The target is a DUF1488 family protein from Sphingomonas psychrotolerans.

Target sequence: MIPHWRPGMPNRLEIDQASVTDNDLTRQVEFTAELDGDEREFAVKYAVLKELSGDEPDEDALELFERFSDEIADICAEAALQRPSASVVIVDENDLE

Starting nanobody, numbered sequentially along the chain: QVQLVESGGGLVQAGGSLRLSCAASGRISRILWMGWFRQAPGKERDIVAAIRLYSGRTYYADSVKGRFTISRDNAKNTVYLQMNSLKPEDTAVYYCNAGRLFSLGRLAHSSWGQGTQVTVSS

Predicted structure:
Amino acid sequence: MIPHWRPGMPNRLEIDQASVTDNDLTRQVEFTAELDGDEREFAVKYAVLKELSGDEPDEDALELFERFSDEIADICAEAALQRPSASVVIVDENDLE
Amino acid sequence: QVQLVESGGGLVQAGGSLRLSCAASGRISRILWMGWFRQAPGKERDIVAAIRLYSGRTYYADSVKGRFTISRDNAKNTVYLQMNSLKPEDTAVYYCNAGRLFSLGRLAHSSWGQGTQVTVSS
């Protein structure tokens, strides 16, 4: 991609809203989404929600997920392109770096 | 590291136009957004406009909506700010900023340019 932005980067990740589930046992929000016509499975760790909001996502993880959905979609799309073989793309605070 | 170089500032009469450019280089593959901030003497640095590089969605401060347009050129790794109908209150140093998180609380993890002066005379 250098000196260009990443080639083949999709315009957006299309999150299946009906699939979005808060898993407080594993401390992550889980969902499926479409990326360039392919359906992929994702998990966004609570640590990501904390970094985006500055607040612990104790009882409001789904609200934070929706509030920051554009940033989450960008990060998740990038992560999925970097991990084409992953059956579940697990996005954590290291992906924000 | 990411290097950002602003250009296009200058002196212009009220009602005039300028186009700012911000060229990005270095480790730019991880940048997800770029934007423009401005700071007048004695004031806080305020957001002017931003663009999400992946989705293309834009944000504008209310004070510049309808007058300023942010855009990008993928081939040149450059973001532009077209400033029309300039007013004396637009006088400021304009800074380019780029990073992964757009949220204001995360600006410390982003890269800044050195700034370009825009002066709008009445």

All structures and effects described here come from computational prediction, and none has been confirmed by experiment.

The first design carries G26->K and R30->T in CDR1 and S103->T in CDR3, and it is predicted to associate with the target less readily than the starting nanobody. Neither molecule settles into a convincing pose, so there are no contacts to explain the drop. The starting sequence remains the working design.

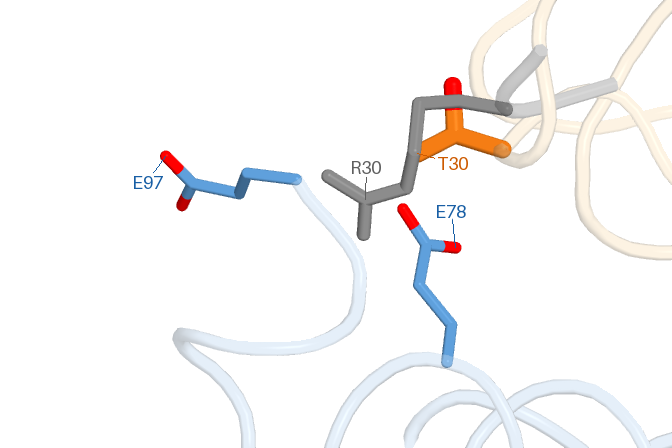
R30->T near target E78 and E97, with the old binder laid onto the new pose, the old side chain in gray, the new one in orange and target residues in blue. Here and below, any dashes link polar atoms that lie close in one sampled model; a bond that most other predictions lack is treated as absent in the text.

Here is the call for Y54->I in CDR2: predicted binding is sharply up. With tyrosine the nanobody has no well-defined place on the target, whereas I54 packs against target M9, P10, R12 and D74. My inference is that a compact, branched hydrocarbon fits among these residues more easily than a long aromatic ring ending in a hydroxyl. This becomes the working design.

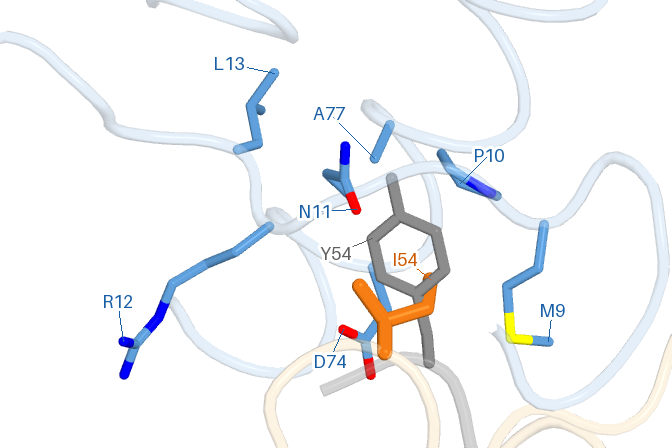
Y54->I with target M9, P10, N11, R12, L13, D74 and A77.

The flag on S103->V with H109->R, both in CDR3, is a possible large loss of affinity. Neither S103 nor H109 makes a steady contact in the working design, yet the model can no longer place the nanobody with confidence. The contacts don't account for this, and we keep the working design.

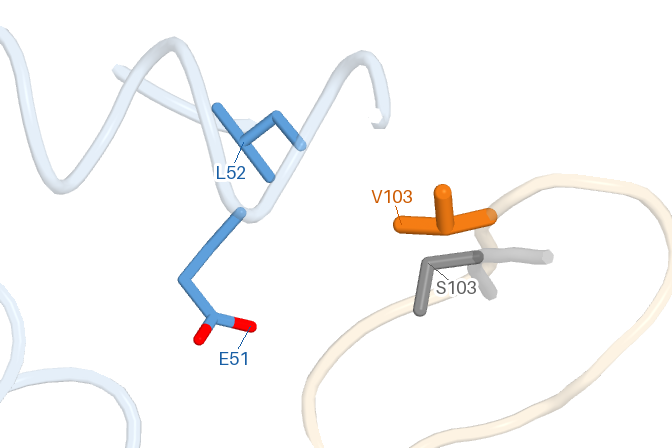
S103->V near target E51 and L52.

Here's my read on L104->E in CDR3: probably a large loss in predicted affinity. L104 has no lasting contact with the target, and the variant has no reliable pose. Trading a hydrocarbon for a carboxylate could change how the loop arranges itself in this sequence, but that is conjecture. The mutation is set aside.

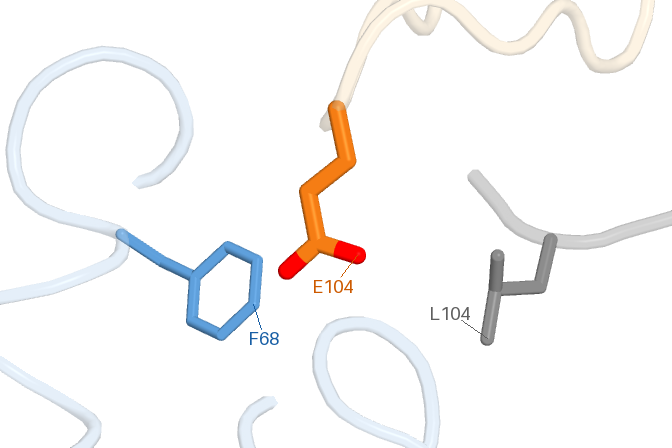
L104->E near target F68, with the variant laid onto the earlier design's pose.

The variant combining I28->T in CDR1 with F102->Y and S103->V in CDR3 is predicted to bind much worse. In the working design I28 just grazes target W5 and R6, and the two CDR3 residues touch nothing consistently. Threonine may weaken that small hydrophobic foothold, but with three changes and an uncertain pose I can't assign the blame. None is kept.

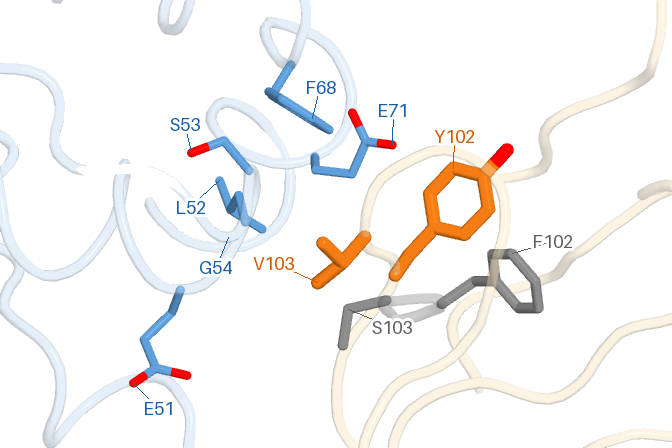
S103->V and F102->Y with target E51, L52, S53, G54, F68 and E71.

With L32->I in CDR1 and R106->H in CDR3, the nanobody is expected to associate far less readily than the working design. L32 lightly brushes target D74, I75 and E78, while R106 forms a salt bridge with target E51. Histidine is shorter and mostly uncharged, so it would be a poor stand-in for that arginine, though the change in branching at position 32 could also matter. The pose becomes unreliable, and we leave both out.

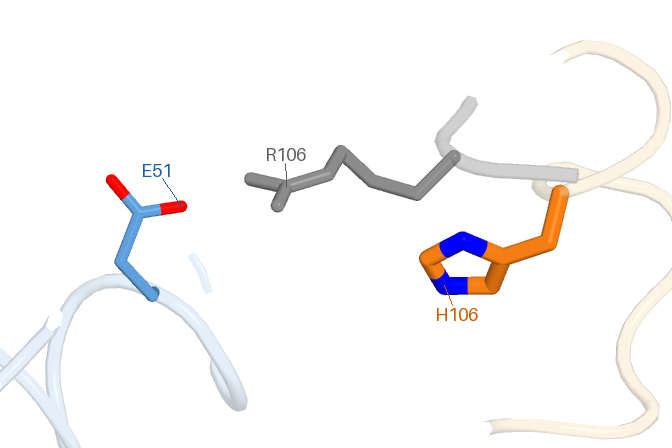
R106->H near target E51, with the variant laid onto the earlier design's pose.

For M34->L in CDR1 with R52->Y in CDR2, the call is that predicted binding is well down. M34 packs against target W5, and the nanobody's R52 lies along target D70 and E71, making salt bridges to E71 and D74. The variant has no convincing pose. Tyrosine cannot supply a positive charge to this acidic helical surface, which is my leading suspicion, although leucine may also fit the tryptophan less well than flexible methionine does. The working design stands.

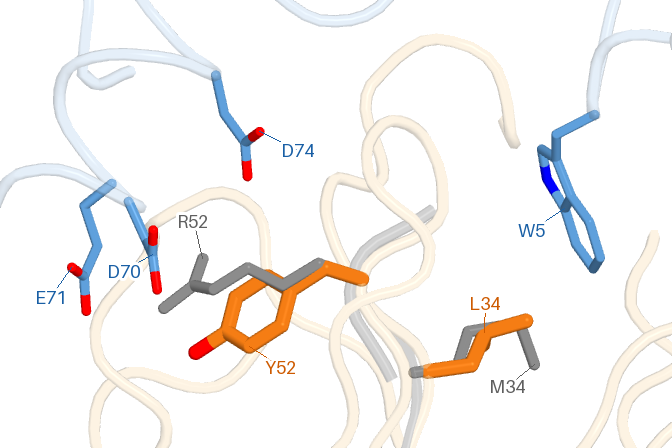
R52->Y and M34->L with target W5, D70, E71 and D74, the variant laid onto the earlier design's pose.

Pairing F102->Y with L104->E raises a flag for a possible gain in affinity. Neither original residue holds a steady contact, but now E104 forms a salt bridge with target R67 and packs against F68, while Y102 just reaches target E71. Other CDR3 contacts shift too. L101 packs on target E71 and I75, S103 hydrogen bonds to the backbone of target L52, and R106 gives up its bridge to target E51.

Since L104->E alone is predicted to hurt, the tyrosine makes the difference in this pair. It hardly touches the target, so I suspect it favors a loop arrangement in which the glutamate can find its partner. Both mutations enter the working design.

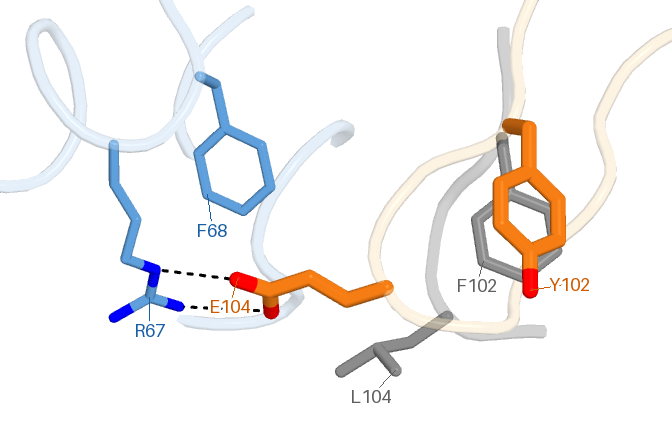
L104->E and F102->Y with target R67 and F68, the old binder laid onto the new pose.

My read on S103->V with H109->R in this new background is a probable large drop in computed affinity. This time both original residues have a role, with S103 bonding to the backbone of target L52 and H109 packing against target E97. Valine has no hydroxyl to offer, but the pair also fares poorly when that hydrogen bond is absent, so its loss is unlikely to be the whole story. The pose is uncertain and the working design is unchanged.

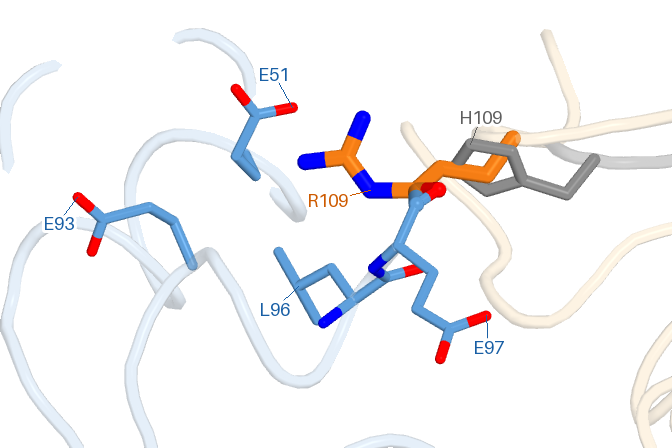
H109->R with target E51, E93, L96 and E97.

The variant with I28->T, S103->V and H109->R together is predicted to bind the target much worse. It alters I28, which packs on target W5 in the working design, along with the same two CDR3 contacts, and again the model finds no dependable pose. All we learn is that threonine at position 28 does not rescue the pair, and nothing carries forward.

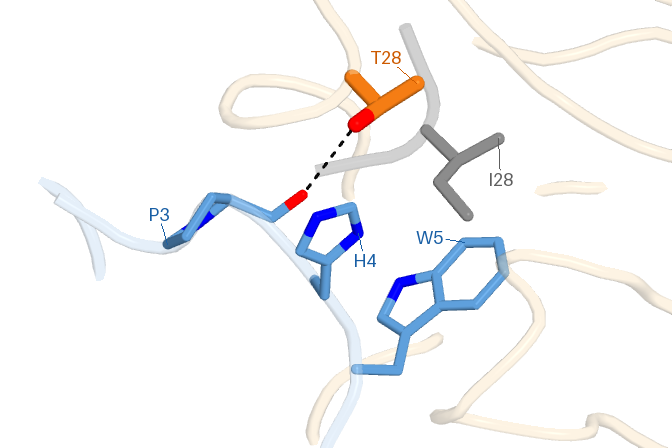
I28->T with target P3, H4 and W5.

Combining W33->A in CDR1 with S103->V and H109->R gives a design predicted to associate far more readily than the working design. V103 trades serine's hydrogen bond for packing against target F68, a natural partner for a small hydrophobic side chain. R109 keeps the packing on target E97 and adds salt bridges to both E51 and E97. Elsewhere, the nanobody's L32 gains packing on target D74, and L101 loses its contact with target L96.

The same pair without W33->A does badly in the same background, so the alanine is what turns the result around. Yet neither W33 nor A33 makes a steady target contact. The effect is presumably indirect, with removal of the bulky indole perhaps giving the loops room to seat V103 and R109. We don't know what W33->A would do alone, and all three mutations join the working design.

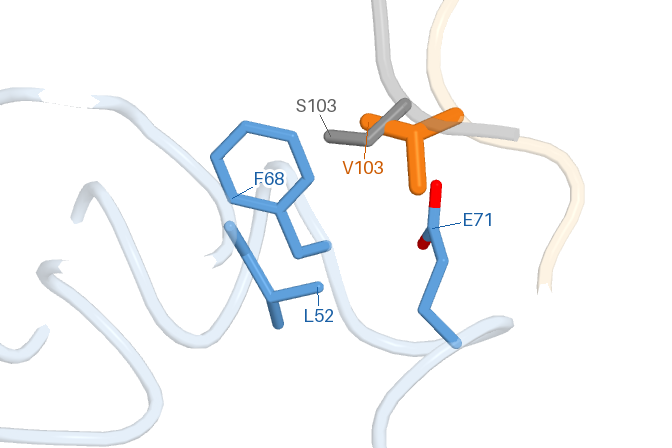
S103->V with target L52, F68 and E71.

The call on L53->Y in CDR2 is that modelled binding falls steeply. The nanobody's L53 packs against target W5 and M9, two hydrophobic residues in the N-terminal loop, and with tyrosine the pose is no longer well defined. The likely reading is that this spot accommodates leucine but not a longer, rigid ring with a polar tip. Leucine stays.

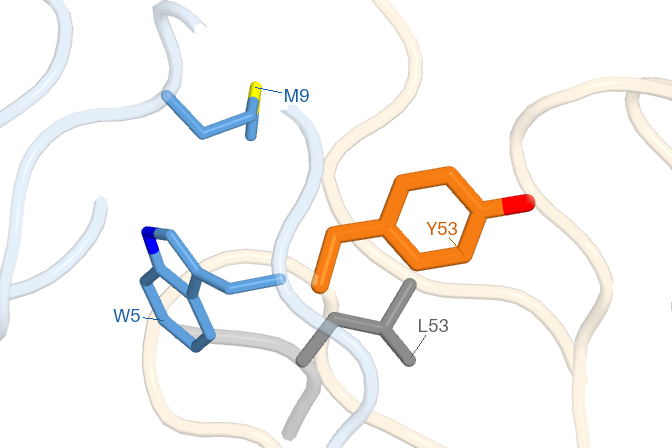
L53->Y with target W5 and M9.

A108->N in CDR3 is flagged for a possible large affinity loss. Neither alanine nor asparagine contacts the target steadily here, but three packing contacts disappear elsewhere: nanobody I31 on target W5, L32 on target D74, and E104 on target F68. I infer that the larger, polar side chain disturbs CDR3 or its seating, and that the disturbance reaches CDR1. We keep the alanine.

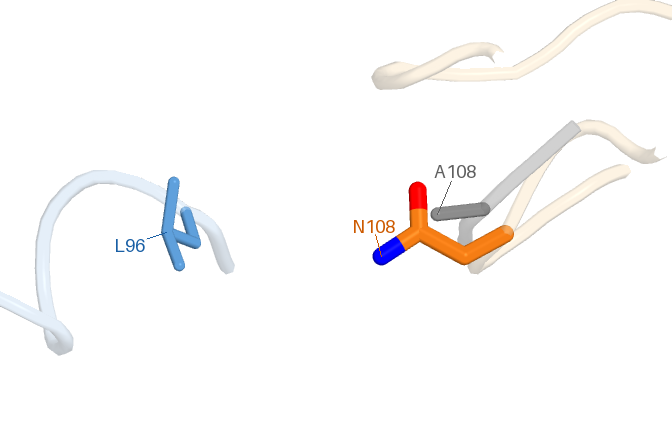
A108->N near target L96.

For I28->T together with A108->N, my read is that predicted affinity is probably much lower. I28 packs against target W5 and R6 and makes a backbone hydrogen bond to R6, whereas the smaller, more polar T28 holds no steady contact. N108 again has no lasting partner. The nanobody's R52 also loses its packing on target E71 and its bridge to D74, and V103 comes off target F68. A108->N is already costly alone, so threonine's share is unclear, and neither is adopted.

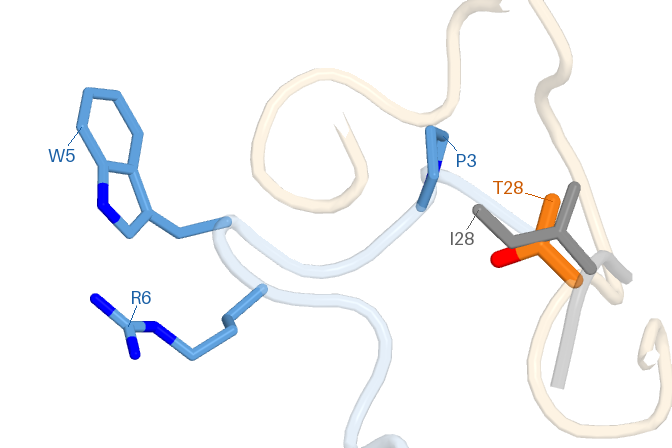
I28->T with target P3, W5 and R6.

The variant with I54->Y in CDR2 and E104->D in CDR3 is expected to bind far worse. I54 nestles against target M9, P10, N11, R12 and D74, while E104 bridges to target R67 and packs on F68. The variant cannot be placed reliably. Restoring tyrosine reverses an earlier large gain, which makes it a strong suspect, but aspartate is one methylene shorter than glutamate and might also struggle to reach its partners. The working design keeps I54 and E104.

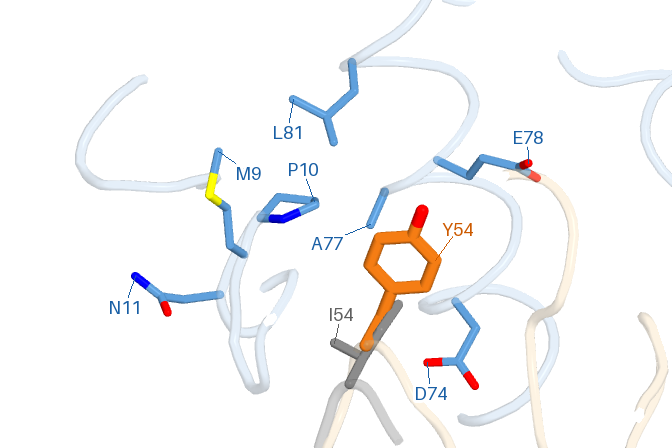
I54->Y with target M9, P10, N11, D74, A77, E78 and L81.

With R57->A in CDR2 and L101->Y in CDR3, association is predicted to be much less favorable than for the working design. R57 sits near the like charge of target R12 but forms a salt bridge with target D70, and alanine gives up both interactions. L101 packs on target E71 and I75. Y101 keeps E71, leaves I75, packs on target E51, L52 and L96, and hydrogen bonds to E51.

Meanwhile, V103 and E104 both lose target F68, and E104 loses its bridge to target R67. The ring may win its new contacts by displacing the neighboring stretch of CDR3, though I can't separate that from the missing arginine. Both mutations are discarded.

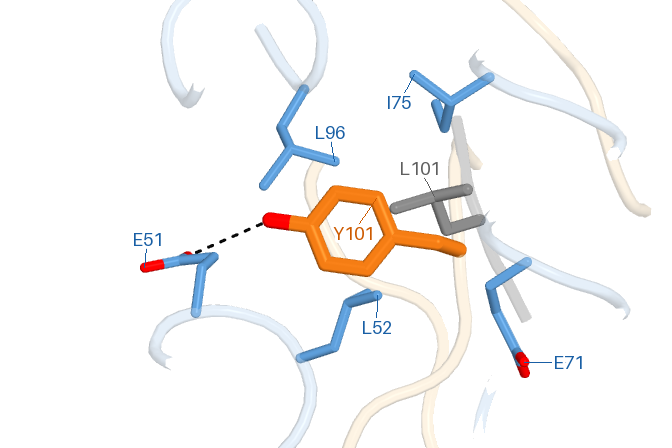
L101->Y with target E51, L52, E71, I75 and L96.

Here is the call for L101->K: predicted binding is far down. Leucine's packing on target E71 and I75 gives way to a complex with no trustworthy pose. Lysine might seem attractive with target E51 and E71 nearby, but target L52, I75 and L96 give this site a hydrophobic character, and partly burying a charge there is probably expensive. L101 is retained.

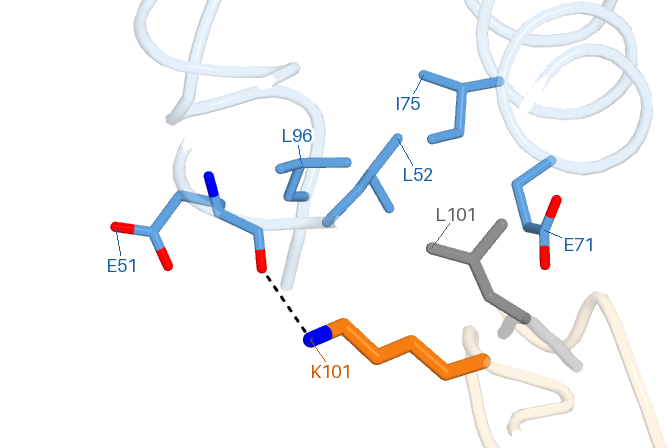
L101->K with target E51, L52, E71, I75 and L96.

The best design overall carries W33->A, Y54->I, F102->Y, S103->V, L104->E and H109->R. It is predicted to bind far better than the starting nanobody, and its interface is modelled with confidence.

Final sequence: QVQLVESGGGLVQAGGSLRLSCAASGRISRILAMGWFRQAPGKERDIVAAIRLISGRTYYADSVKGRFTISRDNAKNTVYLQMNSLKPEDTAVYYCNAGRLYVEGRLARSSWGQGTQVTVSS

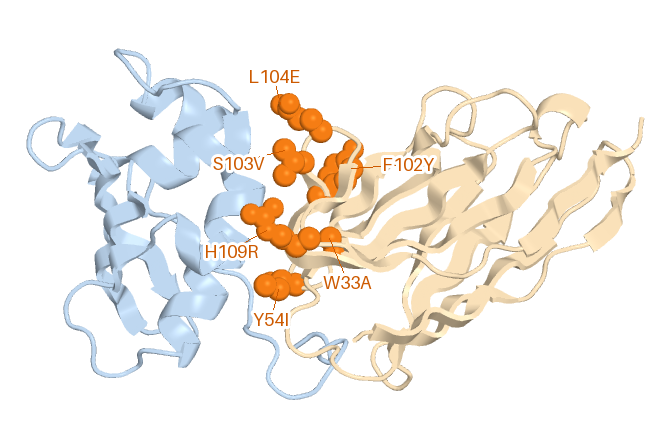
The whole final complex, with the target in pale blue, the nanobody in pale orange and the side chains that differ from the start as orange spheres.

The predictions favor a binder that grips the target's N-terminal loop with hydrophobic side chains. Nanobody A24, I28, I31, M34 and L53 gather around target W5, helped by framework N74 and N77, while the CDR1 backbone hydrogen bonds to target R6. Next door, around target M9 and P10, the preference at binder positions 53 and 54 is for leucine and isoleucine over tyrosine.

The target's acidic surface is mostly met by arginines in the model. Binder R52 pairs with target E71 and D74, R57 with target D70, R30 and R100 with target E78, and R109 with target E51 and E97, although none of these is tested alone. CDR3 also needs some nonpolar surface, with leucine at 101 against target I75 and valine at 103 against target F68, followed by a glutamate at 104 to meet target R67.

The predictions argue against lysine at binder position 101, tyrosine at 53 or 54, and asparagine in place of the small A108. They also argue against judging a residue only by what it touches. E104 is favored only in the company of Y102, and V103 with R109 only once W33 has become alanine, so those residues are best carried together.